Scientist: The target is a thioredoxin family protein from Leptospira meyeri: MGIAKDSNRKLIVVFGADWCPDCRALDGIFREPELKALLKENFILFKVDVGRFDKNLSLNEKLGDPIHNGIPALVVIEPTGKILTSTKGGEFSNASKMTKEQVLEYLYRL

The starting antibody Fv is: VH: QVQLVQSGAEVKKPGSSVKVSCKASGGTFSNYDYSWVRQAPGQGLEWMGGIDLREDKTNYAQKFQGRVTITADESTSTAYMELSSLRSEDTAVYYCARSDEDYSYPFLLAIWGQGTMVTVSS VL: DIQMTQSPSTLSASVGDRVTITCRASQSIYNLLAWYQQKPGKAPKLLIYKVSNLQSGVPSRFSGSGSGTEFTLTISSLQPDDFATYYCQQFGIKPYTFGGGTKVEIK

The predicted pose of the binder on its target:
């Protein structure tokens, strides 16, 4: 939150876990050159570990239960602290089946 | 490709204990969750508990707490389930199961043992 | 413990029928639901994980849907090999409880 205010960039909070294949797939896409550049220029990325759905659940609840339909889940927060969007519908829960272009399209809409 | 091979059928008297083995063969043993699931004759599946070998932690269903002990021996690639104070209603097939080798999800019961029949009768 | 309520307990169907089996959780289990098939004398076989993902080798006539607390397994055109008992299981919140099962029988 404070870091996003300092840079006037939107915050992307990513809920996930290290054991999660779809979370690793999304991380891989985020590391591709075009996405890495876009993310670095326009966003602050913050990862929240949910463990086996037994960690950081109070933060998940506070942010509107973005993990409701699975992980990885993203919440995008404006510099003001207002939630812009959430992937509560499970939009990224099968990220291992998503393309770089699909993730780019999502990020461009923010 | 891992196979889970269980110990043979057992006949036990009420009040005794049984220890069922589950050997991982033809693949890796470490870094997986191993679960024990039982099925009484004509009945459904019942998760008893499991062991997380990555974190060396066990968890038991409340119904079996105090009677079940789940262990593993890395050197023999074998998981064990011991059920004590046996009663006639413990007559069931006991399965071990674990996740797929491809790490789809560590909690999934993708690979199953053949089952071990335990009969408790006086 | 999370209670998994499966319905119907038994259903009679003919080859070619569309079959739907329902599973309800007593609280949200996110998308951490699996479906298993079991034939007499055999170990259960994983069919679907994470609600809708088919396990390798599972025919495409099987599908799953749902979220939160309500989930379904659908067989679009029942085949002779599909007469079996089906179980749902939540695998997110310990203990990993099963539904009571649905036996699919030949009409």
């Amino acid at each position: 939150m404070g870091i996003a205010k300092d840079s006037n960039r939107k915050l992307i909070v990513v809920f996930g876990a290290d054991w999660c294949p779809d979370c690793r797939a999304l991380d891989g896409i985020f590391r591709e050159p075009e996405l890495k550049a876009l993310l670095k220029e326009n966003f602050i990325l913050f990862k929240v570990d949910v463990g086996r759905f037994d960690k950081n659940l109070s933060l998940n609840e506070k942010l509107g239960d973005p993990i409701h339909n699975g992980i990885p889940a993203l919440v995008v927060i404006e510099p003001t602290g207002k939630i812009l969007t959430s992937t509560k519908g499970g939009e990224f829960s099968n990220a291992s089946k998503m393309t770089k272009e699909q993730v780019l399209e999502y990020l461009y809409r923010l | 490709q891992v196979q889970l091979v269980q110990s043979g059928a057992e006949v036990k008297k009420p009040g005794s204990s049984v220890k069922v083995s589950c050997k991982a063969s033809g693949g890796t043993f470490s870094n997986y969750d191993y679960s024990w699931v039982r099925q009484a004759p004509g009945q459904g599946l019942e998760w008893m508990g499991g062991i997380d070998l990555r974190e060396d932690k066990t968890n038991y269903a409340q119904k079996f707490q105090g009677r079940v002990t789940i262990t593993a021996d890395e050197s023999t690639s074998t998981a064990y389930m011991e059920l004590s104070s046996l009663r006639s209603e413990d007559t069931a097939v006991y399965y071990c199961a674990r996740s797929d080798e491809d790490y789809s999800y560590p909690f999934l019961l993708a690979i199953w043992g053949q089952g071990t029949m335990v009969t408790v009768s006086s | 413990d999370i209670q998994m309520t499966q319905s119907p307990s038994t259903l009679s169907a003919s080859v070619g029928d569309r079959v739907t089996i329902t599973c309800r959780a007593s609280q949200s289990i996110y998308n951490l639901l699996a479906w298993y098939q079991q034939k007499p004398g055999k170990a259960p076989k994983l069919l679907i994980y994470k609600v809708s993902n088919l396990q390798s080798g599972v025919p495409s006539r099987f599908s799953g849907s749902g979220s939160g607390t309500e989930f379904t397994l659908t067989i679009s055109s029942l085949q002779p090999d599909d007469f079996a008992t089906y179980y749902c299981q939540q695998f997110g919140i310990k203990p990993y409880t099963f539904g009571g099962g649905t036996k699919v029988e030949i009409k």

Where do they meet?

Colleague: The structures and binding effects here are all computed, not measured. H: and L: mark the heavy and light chains, each numbered sequentially, and unprefixed residues are the target's. CDR-H3 rests on Trp19 and Pro21, CDR-L1 covers Phe53 and Ile67 through Gly70, and CDR-L2 reaches Asp22, Ser93, Asn94 and Lys97. Arg52 pairs with H:Asp52 but also has the positive H:Arg54 and L:Lys94 nearby.

Scientist: H:Pro106 lies against Trp19, and L:Tyr30 against Phe53, Ile67 and His68. Should I prioritize H:p.Pro106Gly/L:p.Tyr30Phe?

Colleague: No, predicted binding falls sharply, and the mutant has no reliable pose. Glycine may loosen CDR-H3 while removing a ring from Trp19, but this pair cannot separate the two effects.

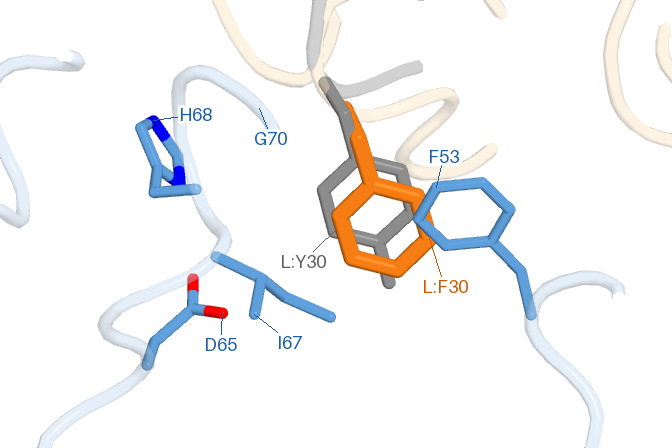
L:p.Tyr30Phe near Phe53, Ile67 and His68, with the old side chain gray, the new one orange and target residues blue. These views use one predicted model apiece and draw its polar contacts as dashes; the text follows the consensus of the predictions, so the two can differ.

Scientist: H:Tyr105 sits on Trp19 and Pro21, L:Asn31 meets Asn69 and Gly70, and L:Ser52 has no lasting contact. Does H:p.Tyr105Phe/L:p.Asn31Gly/L:p.Ser52Asp compromise recognition?

Colleague: No, predicted recognition improves, making this the current lead. H:Phe105 keeps the packing, L:Gly31 skims His68 through Gly70, and L:Asp52 grazes Asn94. The L:Gly68 backbone gains a hydrogen bond to Asn69. Perhaps trimming L:Asn31 lets the light chain settle closer, though no mutation is isolated.

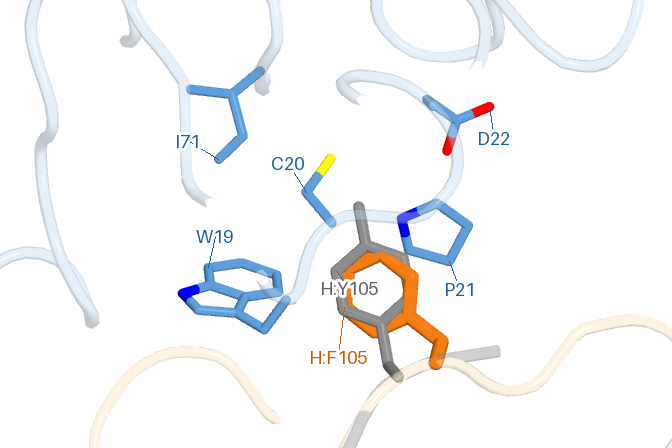
H:p.Tyr105Phe beside Trp19, Pro21 and Asp22.

Scientist: What is the expected effect of H:p.Asn59Trp/L:p.Tyr30Asn/L:p.Lys50His? H:Asn59 has no steady partner, L:Tyr30 covers the Phe53 patch, and L:Lys50 forms a salt bridge with Asp22 and hydrogen bonds to Asn94 and the Ser93 backbone.

Colleague: Greatly diminished binding is expected, with no dependable pose. Losing both an aromatic ring and a long, charged side chain plausibly removes two anchors, and the added tryptophan could also interfere.

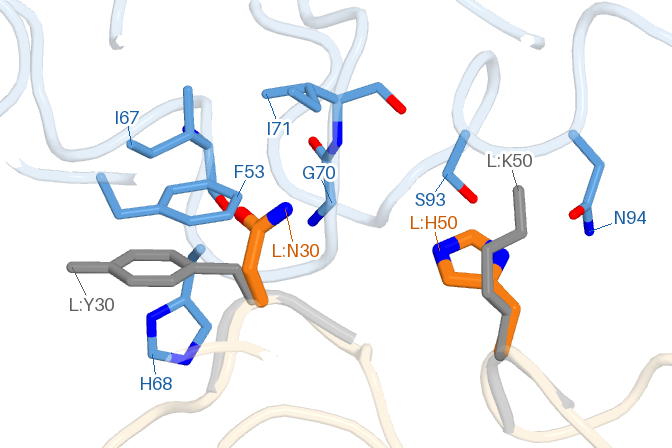
L:p.Tyr30Asn/L:p.Lys50His laid onto the earlier pose, near Phe53, His68, Ser93 and Asn94.

Scientist: H:Glu55 makes no consistent contact. Should I prioritize H:p.Glu55Arg?

Colleague: No, predicted binding falls. The arginine gains a salt bridge with Asp18 but brings another positive charge close to Arg52, and that repulsion probably outweighs the gain.

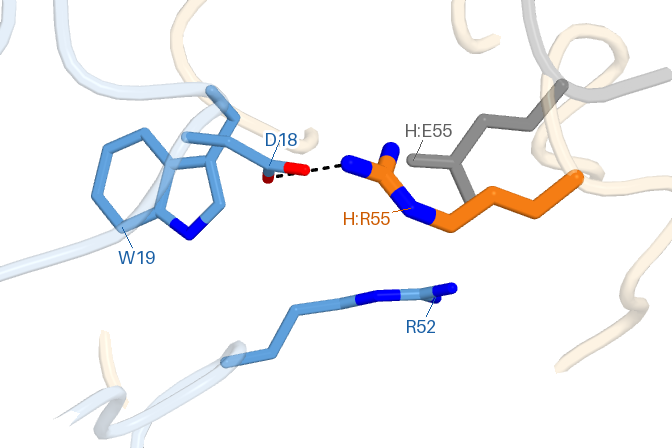
H:p.Glu55Arg with Asp18, Trp19 and Arg52.

Scientist: L:Leu32 rests against Phe53. Does L:p.Leu32Gln compromise recognition?

Colleague: No, modelled recognition improves, and this becomes the current lead. Glutamine still lies against Phe53, while Arg52 gains a salt bridge from H:Asp33 and packing from H:Phe107. The benefit may be indirect, through a shift in how the heavy chain sits.

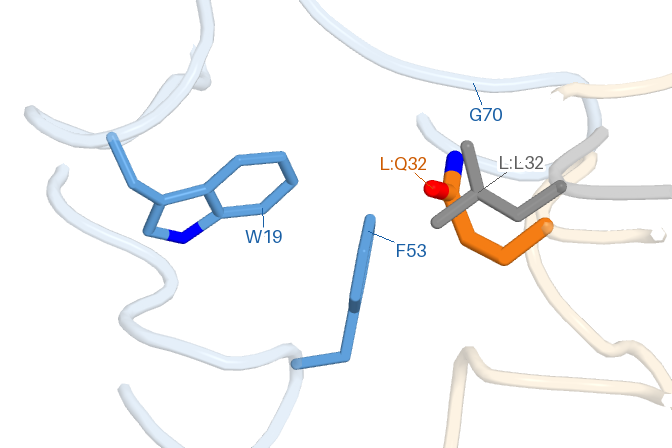
L:p.Leu32Gln among Trp19, Phe53 and Gly70.

Scientist: Besides those Arg52 contacts, H:Phe107 leans on Trp19, and H:Ser104 on Pro21. What should I expect from H:p.Asp33Tyr/H:p.Ser104Thr/H:p.Phe107Leu?

Colleague: Diminished binding is expected. H:Thr104 stays on Pro21, but H:Tyr33 loses the salt bridge, and the smaller H:Leu107 only brushes Arg52. The lost charge pairing and aromatic surface are likely contributors.

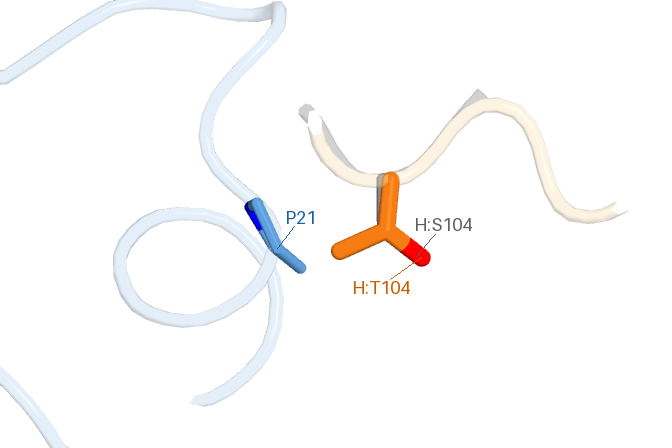
H:p.Ser104Thr next to Pro21.

Scientist: H:Ser104 sits on Pro21, L:Asp52 grazes Asn94, and L:Gly92 skims Arg52 and Phe53. Should I prioritize H:p.Ser104Thr/L:p.Asp52Pro/L:p.Gly92Glu?

Colleague: No, predicted binding drops steeply, without a credible pose. Threonine fitted in the previous mutant, so I suspect proline distorts CDR-L2 or glutamate crowds the space glycine leaves.

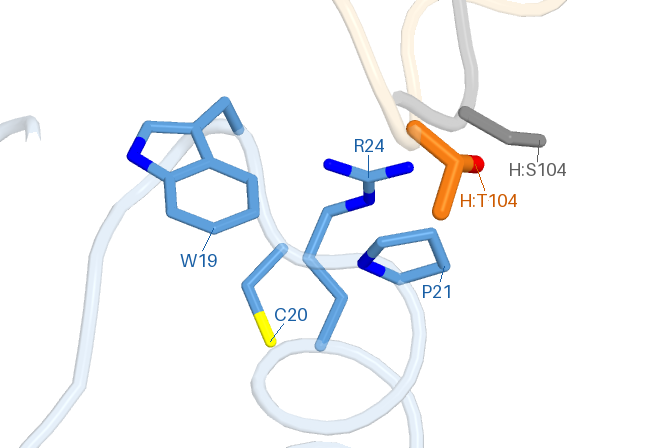
H:p.Ser104Thr laid onto the earlier pose, near Trp19, Pro21 and Arg24.

Scientist: H:Arg54 is close to the like-charged Arg52. Does changing it along with that serine on Pro21, in H:p.Arg54Lys/H:p.Ser104Tyr, compromise recognition?

Colleague: No, predicted recognition improves, and both mutations join the current lead. H:Lys54 stays clear of the target, and H:Tyr104 only brushes Pro21. Arg52 gains a hydrogen bond from the L:Phe91 backbone but loses its salt bridges to H:Asp33 and H:Asp52 and its packing with H:Phe107. Reduced repulsion may help, although these contacts do not fully explain the gain.

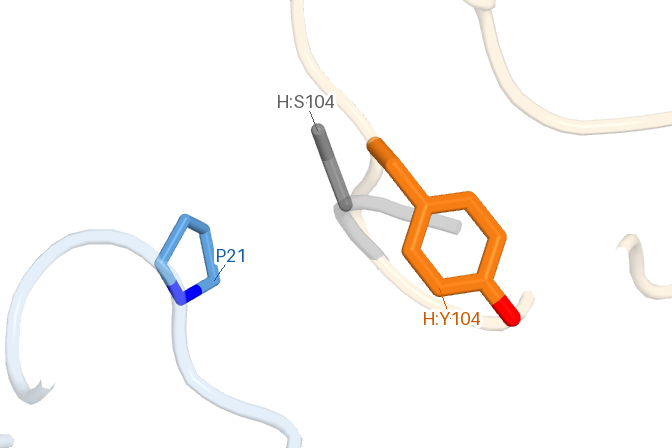
H:p.Ser104Tyr beside Pro21.

Scientist: Given that light touch on Pro21, what is the expected effect of H:p.Tyr104Phe?

Colleague: It is expected to diminish binding. Phenylalanine merely grazes Trp19 and Pro21. Only the hydroxyl is removed, so it seems useful, though the contacts at this stage do not show why.

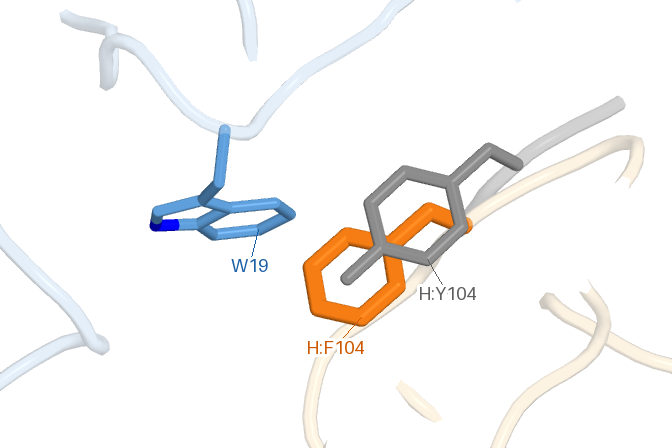
H:p.Tyr104Phe near Trp19.

Scientist: H:Phe105 covers Trp19 and Pro21, L:Gly31 skims His68 through Gly70, and L:Lys50 holds Asp22, Ser93 and Asn94. Should I prioritize H:p.Phe105Trp/L:p.Gly31Leu/L:p.Lys50Arg?

Colleague: No, computed binding falls a long way, and no trustworthy pose emerges. All three side chains grow, so crowding is plausible even with the positive charge retained. Any of them could be responsible.

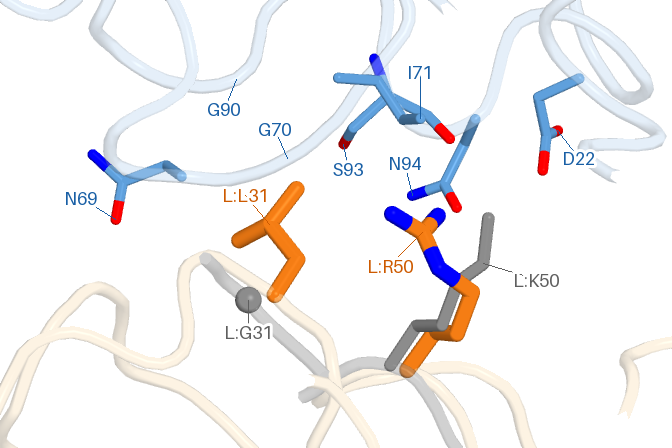
L:p.Lys50Arg/L:p.Gly31Leu laid onto the earlier pose, near Asp22, Asn69, Gly70 and Asn94.

Scientist: L:Tyr30 contacts Phe53, Ile67 and His68, and now forms a backbone-to-backbone hydrogen bond with Gly70. Does L:p.Tyr30Phe alone compromise recognition?

Colleague: No, predicted recognition is about the same, so the current lead stays. Phenylalanine loses the His68 packing but keeps the rest, suggesting that the hydroxyl is dispensable. That makes H:p.Pro106Gly the likelier cause of the first mutant's setback, although the background differs.

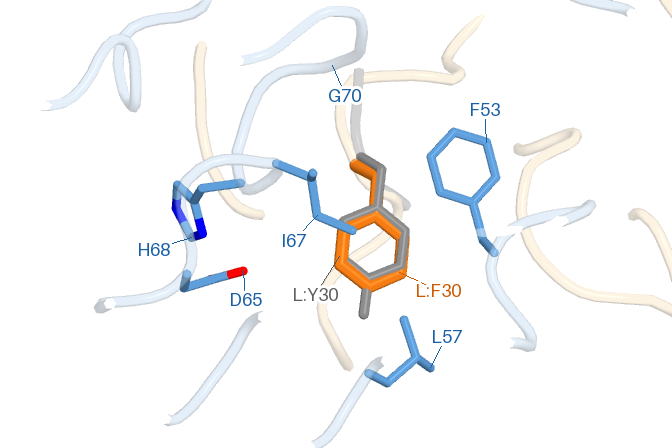
L:p.Tyr30Phe with Phe53, Ile67, His68 and Gly70.

Scientist: H:Phe105 lies on Trp19 and Pro21, and L:Tyr96 just reaches Arg52. What should I expect from H:p.Phe105Tyr/L:p.Tyr96Leu?

Colleague: Essentially no effect on binding is expected, and neither mutation is kept. H:Tyr105 retains the packing and adds a hydrogen bond to Asp22, while L:Leu96 loses contact. Arg52 trades its L:Phe91 bond for salt bridges with H:Asp52 and H:Glu55, so gains and losses may cancel.

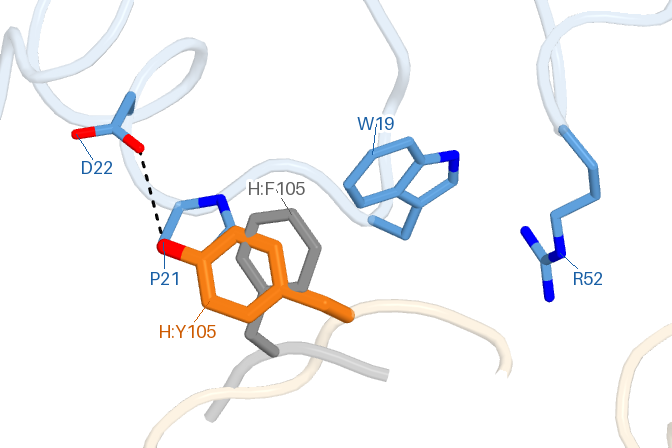
H:p.Phe105Tyr with Trp19, Pro21, Asp22 and Arg52.

Scientist: H:Tyr103 rests on Pro21 and hydrogen-bonds to Asp22, while L:Tyr30 holds the Phe53 patch and Gly70. Should I prioritize H:p.Tyr103Phe/L:p.Tyr30Thr?

Colleague: No, predicted binding is far weaker, with no convincing pose. Both mutants lacking a ring at L:30 fare badly, suggesting that small polar residues cannot cover this hydrophobic patch. Neither isolates that change, however, and losing the H:Tyr103 hydroxyl could matter too.

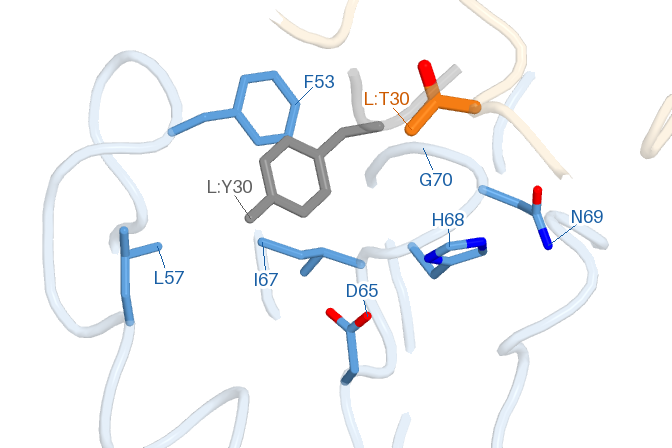
L:p.Tyr30Thr near Phe53, Ile67, His68 and Gly70.

Scientist: L:Ser28 grazes His68, and H:Phe105 still covers Trp19 and Pro21. Does H:p.Phe105Tyr/L:p.Ser28Arg compromise recognition?

Colleague: No, modelled recognition improves, and this becomes the current lead. L:Arg28 forms salt bridges with Glu61 and Asp65 and lies along Asp65 and His68. H:Tyr105 packs as before, and L:Asp52 gains a hydrogen bond to Asn94. The arginine probably helps by reaching acids that serine cannot, though it is not tested alone.

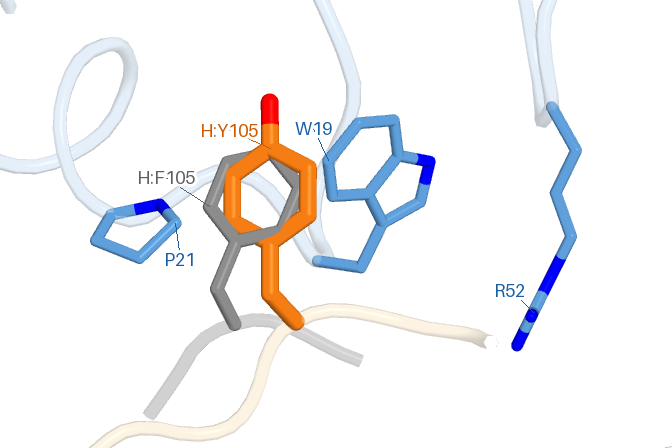
H:p.Phe105Tyr beside Trp19, Pro21 and Arg52.

Scientist: L:Gln32 lies against Phe53, and L:Asn53 hydrogen-bonds to Asn94 and Lys97. What is the expected effect of L:p.Gln32Leu/L:p.Asn53Ser?

Colleague: It is expected to diminish binding. Leucine still meets Phe53, but serine seems too short to keep either hydrogen bond, and the L:Asp52 bond to Asn94 also disappears. Undoing the earlier favorable change at L:32 may add to the loss.

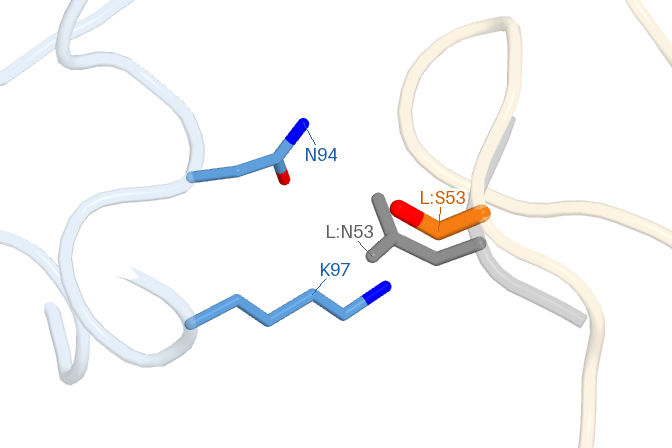
L:p.Asn53Ser with Asn94 and Lys97.

Scientist: In the current lead, H:Glu55 forms a salt bridge with Arg52, H:Tyr104 hydrogen-bonds to it, and L:Arg28 holds Glu61, Asp65 and His68. Should I prioritize H:p.Glu55Asp/H:p.Tyr104Ser/L:p.Arg28Ser?

Colleague: No, predicted binding falls. H:Asp55 loses contact, H:Ser104 only skims Trp19 and Pro21, and L:Ser28 only brushes His68. H:Asp33 pairs with Arg52 again, and H:Phe107 returns to Trp19 and Arg52, apparently without compensating. All three replacements are shorter, so lost reach is a plausible explanation.

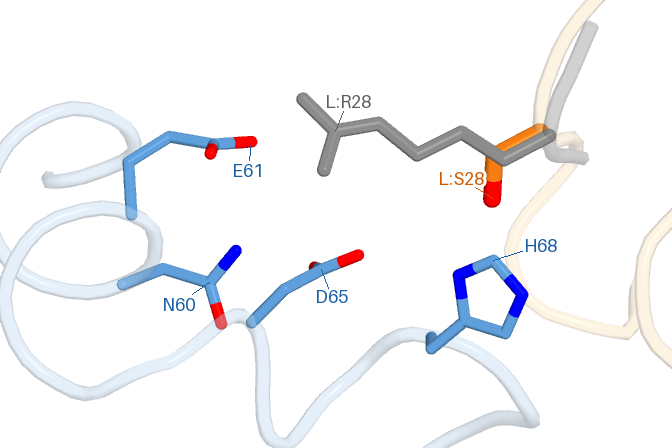
L:p.Arg28Ser near Glu61, Asp65 and His68.

Scientist: Which design is best overall?

Colleague: The current lead, which has a confidently modelled interface and is predicted to bind far better than the start. It carries H:p.Arg54Lys/H:p.Ser104Tyr/L:p.Ser28Arg/L:p.Asn31Gly/L:p.Leu32Gln/L:p.Ser52Asp, with H:105 back at tyrosine.

Its sequence is: VH: QVQLVQSGAEVKKPGSSVKVSCKASGGTFSNYDYSWVRQAPGQGLEWMGGIDLKEDKTNYAQKFQGRVTITADESTSTAYMELSSLRSEDTAVYYCARSDEDYYYPFLLAIWGQGTMVTVSS VL: DIQMTQSPSTLSASVGDRVTITCRASQRIYGQLAWYQQKPGKAPKLLIYKVDNLQSGVPSRFSGSGSGTEFTLTISSLQPDDFATYYCQQFGIKPYTFGGGTKVEIK

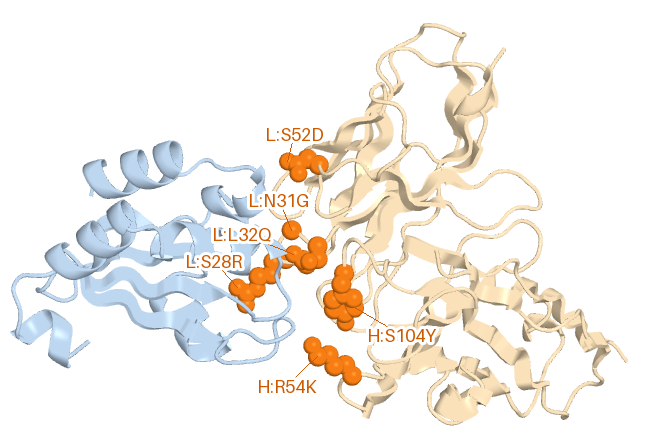
The whole final complex, with the target pale blue, the binder pale orange and side chains that differ from the start as orange spheres.

Scientist: So what does this target want from a binder?

Colleague: The predictions favor rings on its two hydrophobic patches. H:Tyr103, H:Pro106 and tyrosine or phenylalanine at H:105 cover Trp19 and Pro21. Tyrosine or phenylalanine at L:30 covers Phe53 and Ile67, with glutamine preferred to leucine at L:32.

Around those patches, they favor complementary charges and polar groups with enough reach. Arg52 takes the acids H:Asp52 and H:Glu55 and a hydrogen bond from H:Tyr104. Glu61 and Asp65 take L:Arg28, and Asp22 takes L:Lys50. L:Asp52 and L:Asn53 bond to Asn94, with L:Asn53 also reaching Lys97.

Single mutations argue against arginine at H:55, near Arg52, and against removing the H:104 hydroxyl. Less certainly, since the changes come in combinations, the predictions advise against glycine at H:106, small polar residues at L:30, bulk at L:31 or L:92, proline at L:52, and replacing L:Lys50 or shortening L:Asn53.